Mutating a nanobody against Zymomonas mobilis gluconolactonase

The starting design is a nanobody that sits mainly on loops of gluconolactonase from Zymomonas mobilis, touching them with all three of its binding loops (CDRs). Every structure and binding change here is computed, reflecting how a structure prediction model rates each variant's interface, and none is measured.

Target sequence: NGSTIGKITKFSPRLDAILDVSTPIEVIASDIQWSEGPVWVKNGNFLLFSDPPANIMRKWTPDAGVSIFLKPSGHAEPIPAGQFREPGSNGMKVGPDGKIWVADSGTRAIMKVDPVTRQRSVVVDNYKGKRFNSPNDLFFSKSGAVYFTDPPYGLTNLDESDIKEMNYNGVFRLSPDGRLDLIEAGLSRPNGLALSPDETKLYVSNSDRASPNIWVYSLDSNGLPTSRTLLRNFRKEYFDQGLAGLPDGMNIDKQGNLFASAPGGIYIFAPDGECLGLISGNPGQPLSNCCFGEKGQTLFISASHNVVRVRTKTFG

Starting nanobody: QVQLQESGGGLVQPGSSLRLSCAASGFTFSNYWMHWVRQAPGKGPEWVSIISQGGSTTNYETSVKGRFSISRDNPSKTLYLQMNSLRPEDSAVYYCARESGSDKYESQTFYFDYRGQGTQVTVSS

Predicted structure:
Amino acid sequence: NGSTIGKITKFSPRLDAILDVSTPIEVIASDIQWSEGPVWVKNGNFLLFSDPPANIMRKWTPDAGVSIFLKPSGHAEPIPAGQFREPGSNGMKVGPDGKIWVADSGTRAIMKVDPVTRQRSVVVDNYKGKRFNSPNDLFFSKSGAVYFTDPPYGLTNLDESDIKEMNYNGVFRLSPDGRLDLIEAGLSRPNGLALSPDETKLYVSNSDRASPNIWVYSLDSNGLPTSRTLLRNFRKEYFDQGLAGLPDGMNIDKQGNLFASAPGGIYIFAPDGECLGLISGNPGQPLSNCCFGEKGQTLFISASHNVVRVRTKTFG
Amino acid sequence: QVQLQESGGGLVQPGSSLRLSCAASGFTFSNYWMHWVRQAPGKGPEWVSIISQGGSTTNYETSVKGRFSISRDNPSKTLYLQMNSLRPEDSAVYYCARESGSDKYESQTFYFDYRGQGTQVTVSS
Repeated sequence: NGSTIGKITKFSPRLDAILDVSTPIEVIASDIQWSEGPVWVKNGNFLLFSDPPANIMRKWTPDAGVSIFLKPSGHAEPIPAGQFREPGSNGMKVGPDGKIWVADSGTRAIMKVDPVTRQRSVVVDNYKGKRFNSPNDLFFSKSGAVYFTDPPYGLTNLDESDIKEMNYNGVFRLSPDGRLDLIEAGLSRPNGLALSPDETKLYVSNSDRASPNIWVYSLDSNGLPTSRTLLRNFRKEYFDQGLAGLPDGMNIDKQGNLFASAPGGIYIFAPDGECLGLISGNPGQPLSNCCFGEKGQTLFISASHNVVRVRTKTFG
Repeated sequence: QVQLQESGGGLVQPGSSLRLSCAASGFTFSNYWMHWVRQAPGKGPEWVSIISQGGSTTNYETSVKGRFSISRDNPSKTLYLQMNSLRPEDSAVYYCARESGSDKYESQTFYFDYRGQGTQVTVSS
């Protein structure tokens, strides 16, 4: 609609290669119950994003604005009373097959959506006979493996949900041939994730205010973690500064710069771990996830009731 | 000074309809997402419904979906809740609330900086 929000803060002159701090954070969608999981669909030039509590997947184009792409986007209606906080879809990515792969919190599965017919199908919904909690985000390797997170955010009462079957909140890797590995079971709230361009690192956010961390896992040649280190803890930002949000969605540009949601907005980290800058919403407005789109120099950001965009110098 | 004043409650029989109103003053009403919240005796607050700034997006707690309808009239700075097919379990004090923020990582999804004094709805046979 032409309005702008927030501000961009520079922490390092290295940010100048990535974006101009005077670049507006433009509002492109309003009246969203809660925006999440944006993905750019290059074939057709449109943005999809999820509205998980509304159970709607929405589409945006510059010419038509916002429309409904799928309703329901997740759990079939009627929604069982008292079981779901977020019955809809969440994180999304275009897969190697050209379909929209969806961390579907309400269906409790990784789903595929054909972008033309809009038909939905299950990719995987259980690990060793136990249903997933409520998958939240996903990221593809170049080989077509998909990493995804399974926190309880879709379920009423979270870890204490009456329908939760796993006693952990996992990070999984699904190989192209269908092998499913549980690669991390010890995080309280695994959420966003991304691979470095050389795929030697997996970044995973933990959205727990008691442990609001972004972790970096070193990966072996099979794409499995061998160790982890702490990129950043956000306890000061959350508790001392009262900044909105918790570590959440993330994405990565072609140079390996990480764009990661955390208290205060989208933080930009260089491959060496230096924090270069921060894209913030208005006070009290979390920025939950992001994706690159258009010709690769537009960062689309889910910003609670809005979707916004920022022009970048870097390419996603 | 921000003020929210609910009205329209009353004593009705099961199956009846009521329309609640909330008069807003002291702020730019159209700049805020607005909610209805209710509280029955001996229970904690229960979120009921949400409406966007322009009115185009609404949603409801599962038990009232299909029976309740939220709306707003921005020129008159008034929020409404149409309640149809009322049940005894709908009995509560109903509050309108102004959203100040939101968070999806905790049990409470929305934060409210102001609410009114409430209007009593009692549904009994």

Numbering runs sequentially along each chain rather than by an antibody scheme. CDR1 and CDR2 gather around the target's D31 to Q33 stretch, while CDR3 reaches target W34, Y153, R209 and D248. Each candidate adds mutations to the template, the best nanobody so far.

1. What does S52Y do to a CDR2 serine that rests against target D31 and hydrogen bonds to it? Result: predicted affinity falls sharply, and the template stays. The model cannot place this candidate reliably. A tyrosine ring is probably too large for the space beside D31.

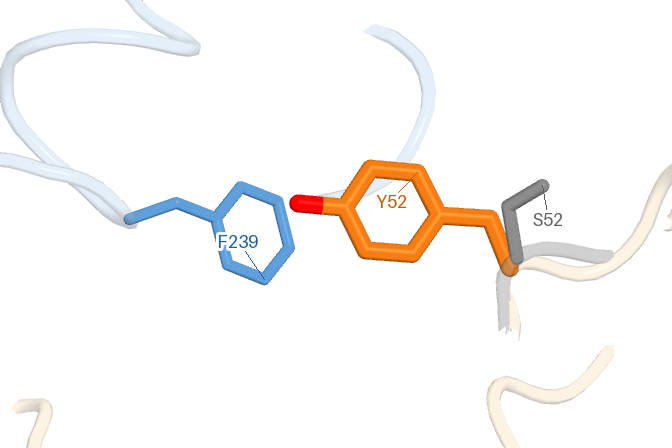
Close-up of S52Y near target F239, with the old side chain gray, the new one orange and target residues blue. Throughout, dashed lines are the polar contacts of just the one model drawn; the text follows the consensus of the predictions, so the two can differ.

2. How does E99Q + S102W fare in CDR3, where E99 hydrogen bonds to target H305 and S102 touches target W34? Result: the predicted effect is negative, and the pair is dropped. No dependable binding arrangement emerges. Either the lost charge or the bulky tryptophan could be responsible.

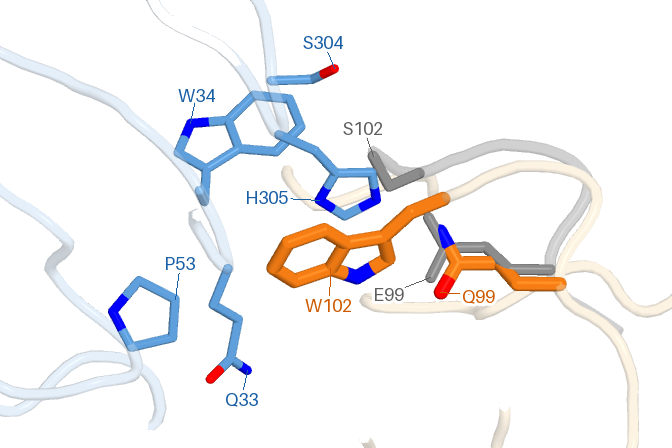
E99Q + S102W beside target Q33, W34 and H305.

3. What about Q53R + S102Y, given that Q53 in CDR2 only grazes target D31 and S102 lies against target W34? Result: predicted affinity rises, and this becomes the template. R53 still hardly reaches D31, whereas Y102 leans on W34 and hydrogen bonds to target E86. The tyrosine has the visible new contact, but arginine's charge might also suit the nearby aspartate, so credit stays with the pair.

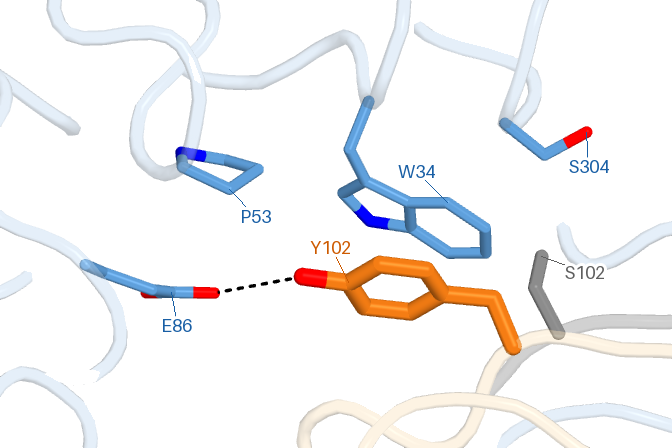
S102Y among target W34, P53, E86 and S304.

4. What follows from N59A, at a CDR2 asparagine that hydrogen bonds to target Q33 and the backbone of target P53? Result: the mutation is computed to be strongly unfavorable and is set aside. The nanobody's placement becomes uncertain. Alanine's methyl group cannot form these bonds, which suggests that they help hold CDR2 in position.

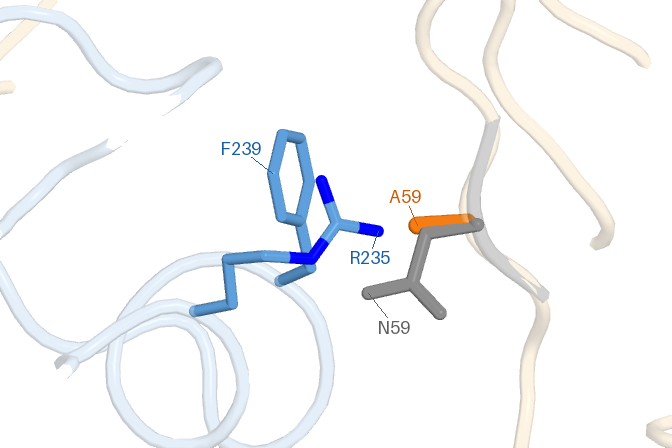
N59A with target R235 and F239.

5. How does N59D + Y102S compare, changing that same asparagine along with the tyrosine that meets target W34 and E86? Result: it is predicted to impair binding severely, so the template holds. There is no trustworthy pose to inspect. Aspartate resembles asparagine in shape but cannot donate a hydrogen bond to the backbone carbonyl of target P53. That may matter, as may the missing ring at 102.

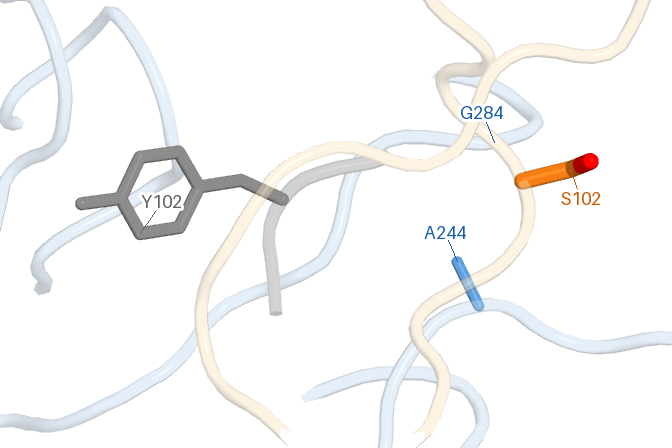
Y102S, from N59D + Y102S, with target A244 and G284.

6. And N59Q + Y102S, which lengthens the amide facing target Q33 and P53 while again removing the ring from target W34? Result: the predicted effect is strongly negative, and neither mutation is kept. The model again finds no convincing placement. Glutamine may be too long for the original bonding geometry, though its effect cannot be separated from that of Y102S.

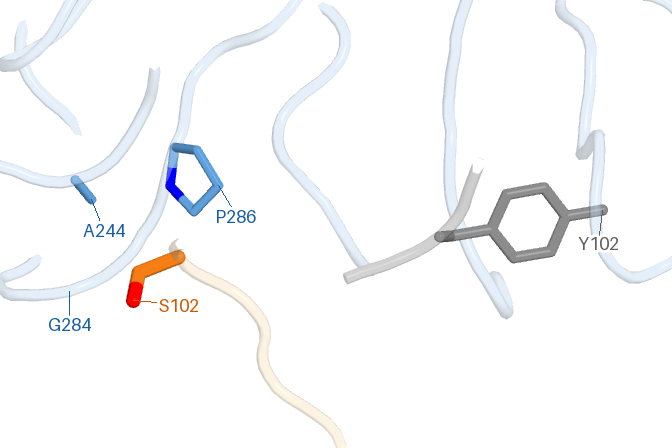
Y102S, from N59Q + Y102S, with target A244, G284 and P286.

7. What happens with Y102S + E106R, when Y102 contacts target W34 and E86, and E106 in CDR3 has a salt bridge to target R209 and a backbone hydrogen bond to target R85? Result: predicted affinity is about unchanged, and the template stays. The nanobody shifts, with R106 lying against target Y153 and forming salt bridges to target E36 and D248. S102 bonds backbone to backbone with target G284. Meanwhile, binder K104 loses its bridge to E36, and binder S52 and S56 lose contacts with target D31. The gains and losses plausibly cancel.

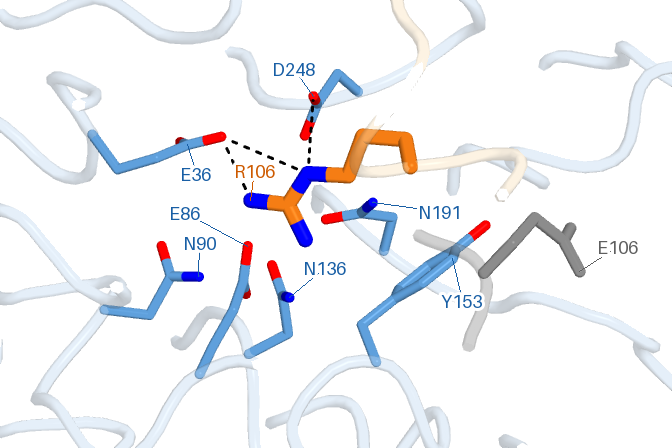
E106R among target E36, E86, Y153 and D248.

8. What does F110Y do for a CDR3 phenylalanine that merely brushes target Q33? Result: it is predicted to improve binding greatly and joins the template. Y110 hydrogen bonds to Q33. The only addition is a hydroxyl, so the likely explanation is that an already well-placed ring can now reach a polar partner.

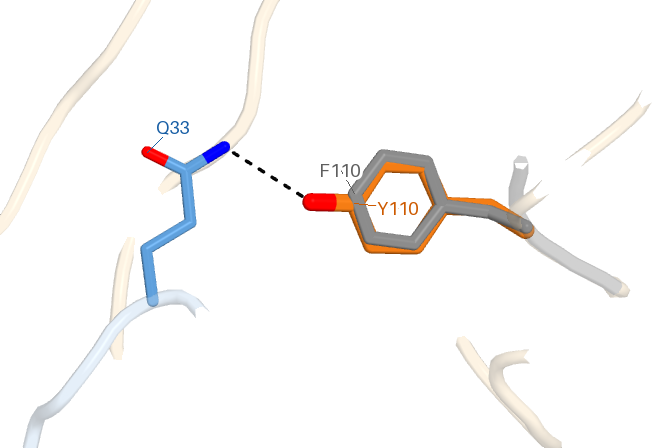
F110Y beside target Q33.

9. How does S56E play out at a CDR2 serine that hydrogen bonds to target D31? Result: predicted affinity falls steeply, and the serine stays. The modelled complex is too uncertain for its contacts to be read. Glutamate replaces a small hydrogen bond donor with a longer, negative side chain, which D31 probably repels.

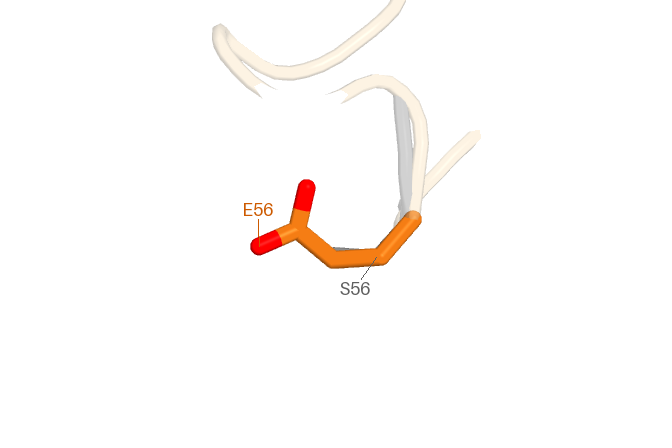
S56E, with the template overlaid on the candidate's pose.

10. What comes of S52T, which adds a methyl group to the serine nestled against target D31? Result: this is computed to be highly unfavorable and is discarded. No reliable pose is found. Threonine and tyrosine both retain a hydroxyl, so serine's small size seems to be what this position needs.

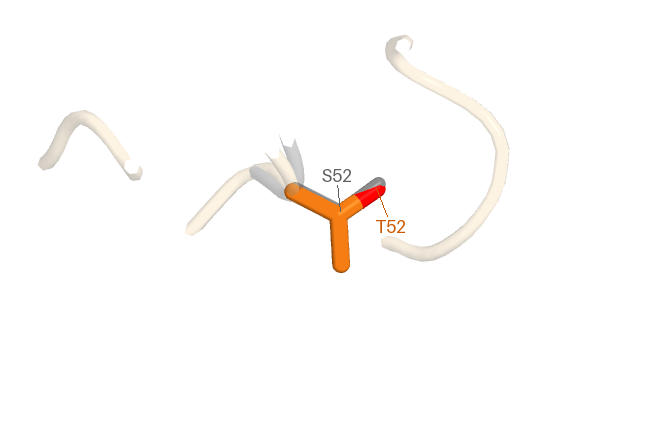
S52T, with the template superimposed on the candidate's pose.

11. What is the effect of G54S + K104R, where G54 in CDR2 has no lasting target contact, and K104 in CDR3 forms salt bridges to target E36 and D248 and a backbone hydrogen bond to target R85? Result: the predicted effect is positive, and both mutations enter the template. S54 hydrogen bonds to target D31 through its side chain and backbone. R104 lies against target W34 and Y153 and pairs with target E36 and E86. Binder S52 and R53 also gain hydrogen bonds to D31, and T57 gains one to target R58, although N59 sits less snugly on target Q33. Either mutation could supply the gain: serine suits an aspartate, and arginine's flat, charged tip suits acidic and aromatic surroundings.

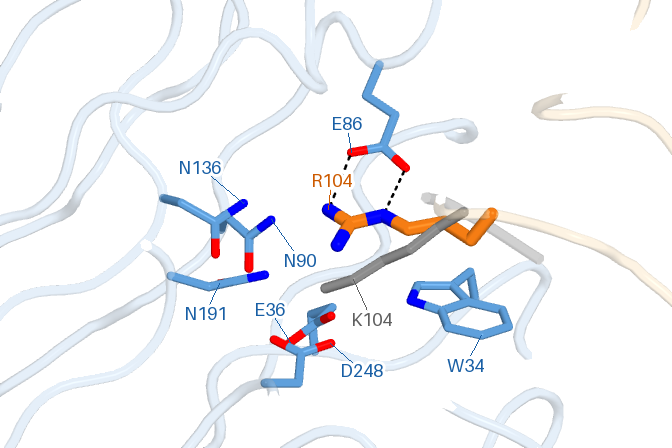
K104R among target W34, E36, E86 and D248.

12. How does E99Q + Y102F do, with E99 hydrogen bonded to target H305 and Y102 now simply resting on target W34? Result: it is predicted to impair binding heavily and is not kept. Q99 retains the bond, and F102 touches both W34 and H305, so the local contacts do not explain the drop. Elsewhere, binder R104 and Y105 lose their packing against target Y153, and R104 approaches the like-charged target R85. CDR3 may be seated less well, through either mutation or both.

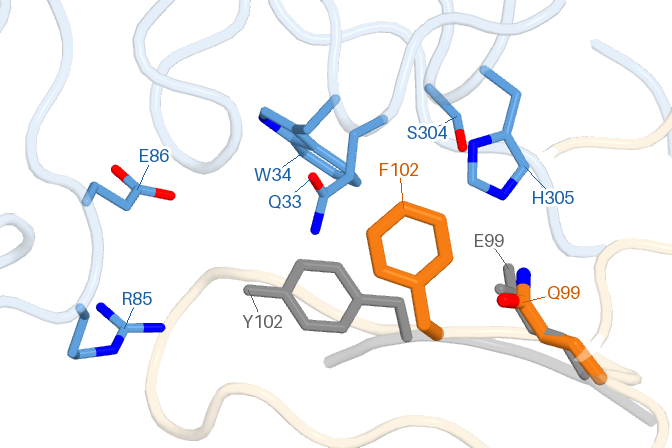
E99Q + Y102F with target Q33, W34, R85, E86 and H305.

13. What about W33N + E106S, when binder W33 in CDR1 spreads across target D31, I32, Q33 and H305, and E106 pairs with target R209 while lying near the like-charged D208? Result: predicted affinity falls a long way, leaving the template as it is. The nanobody adopts a different pose, with N33 hydrogen bonding to target D208 and S106 lacking a consistent partner. Losing the broad ring, the salt bridge or both probably undermines the original arrangement.

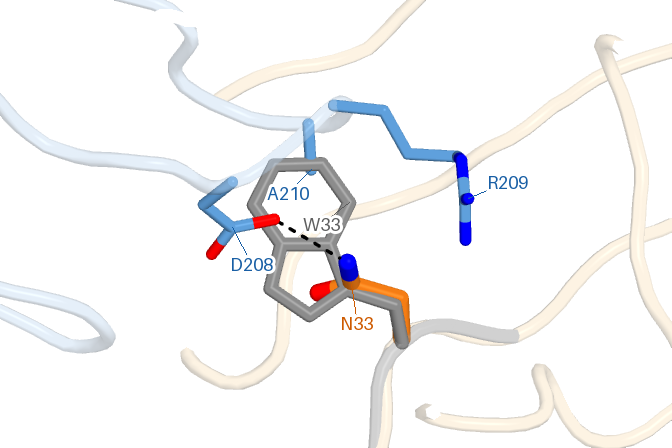
W33N with target D208, R209 and A210.

14. What does Q108H change at a CDR3 glutamine that lies along target R85, bonds to it through the main chain and hydrogen bonds to the backbone of target Y153? Result: the predicted effect is slightly negative, so glutamine stays. H108 hydrogen bonds to R85 and touches both it and target E86. The bond to Y153 disappears, as does the packing of binder R104 and Y105 there, and the new contacts may not quite compensate.

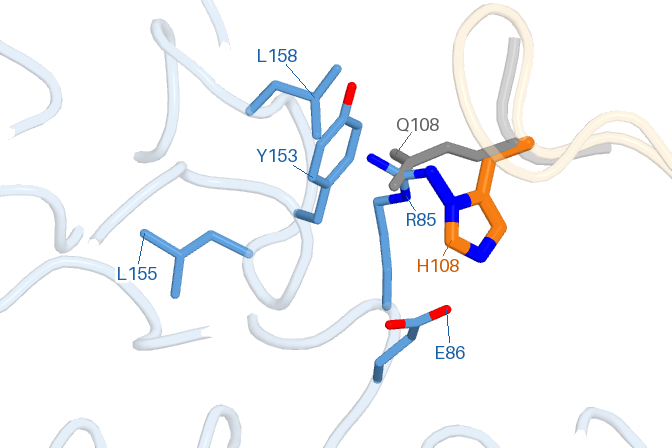
Q108H among target R85, E86, Y153, L155 and L158.

The best design overall is candidate 11, which carries Q53R + G54S + S102Y + K104R + F110Y. Its predicted binding is far better than that of the start, and its interface is modelled with confidence.

Final nanobody: QVQLQESGGGLVQPGSSLRLSCAASGFTFSNYWMHWVRQAPGKGPEWVSIISRSGSTTNYETSVKGRFSISRDNPSKTLYLQMNSLRPEDSAVYYCARESGYDRYESQTYYFDYRGQGTQVTVSS

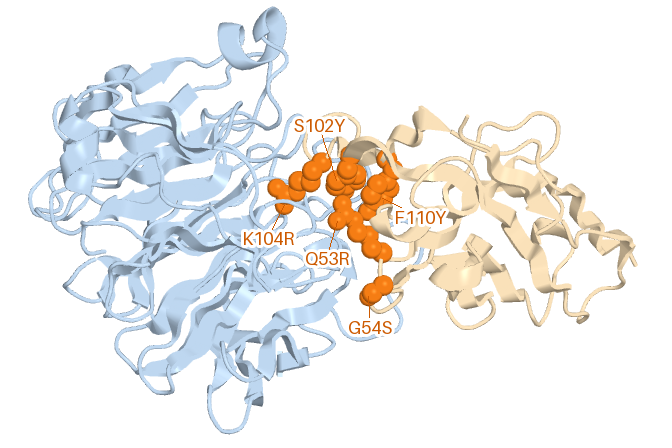
The whole final complex, with the target pale blue, the binder pale orange and side chains that differ from the start as orange spheres.

So what does this target want? Around its D31 to Q33 stretch, the predictions favor a broad aromatic surface from binder W33 and a set of hydrogen bond donors: small serines at 52, 54 and 56, asparagine at 59 and tyrosine at 110. Larger residues at 52, an acid at 56 and alanine at 59 are each disfavored on their own.

In CDR3, the predictions favor tyrosine at 102 against target W34 and arginine at 104 near target E36 and E86, though each arrives with a second mutation. Binder Y105, never varied, reaches target Y153 and D248, and glutamine is slightly preferred to histidine at 108. Binder W33, E99 and E106 are changed only in paired mutations, so keeping them is a more tentative recommendation. Even conservative swaps look best avoided when they loosen CDR3's contact with target Y153.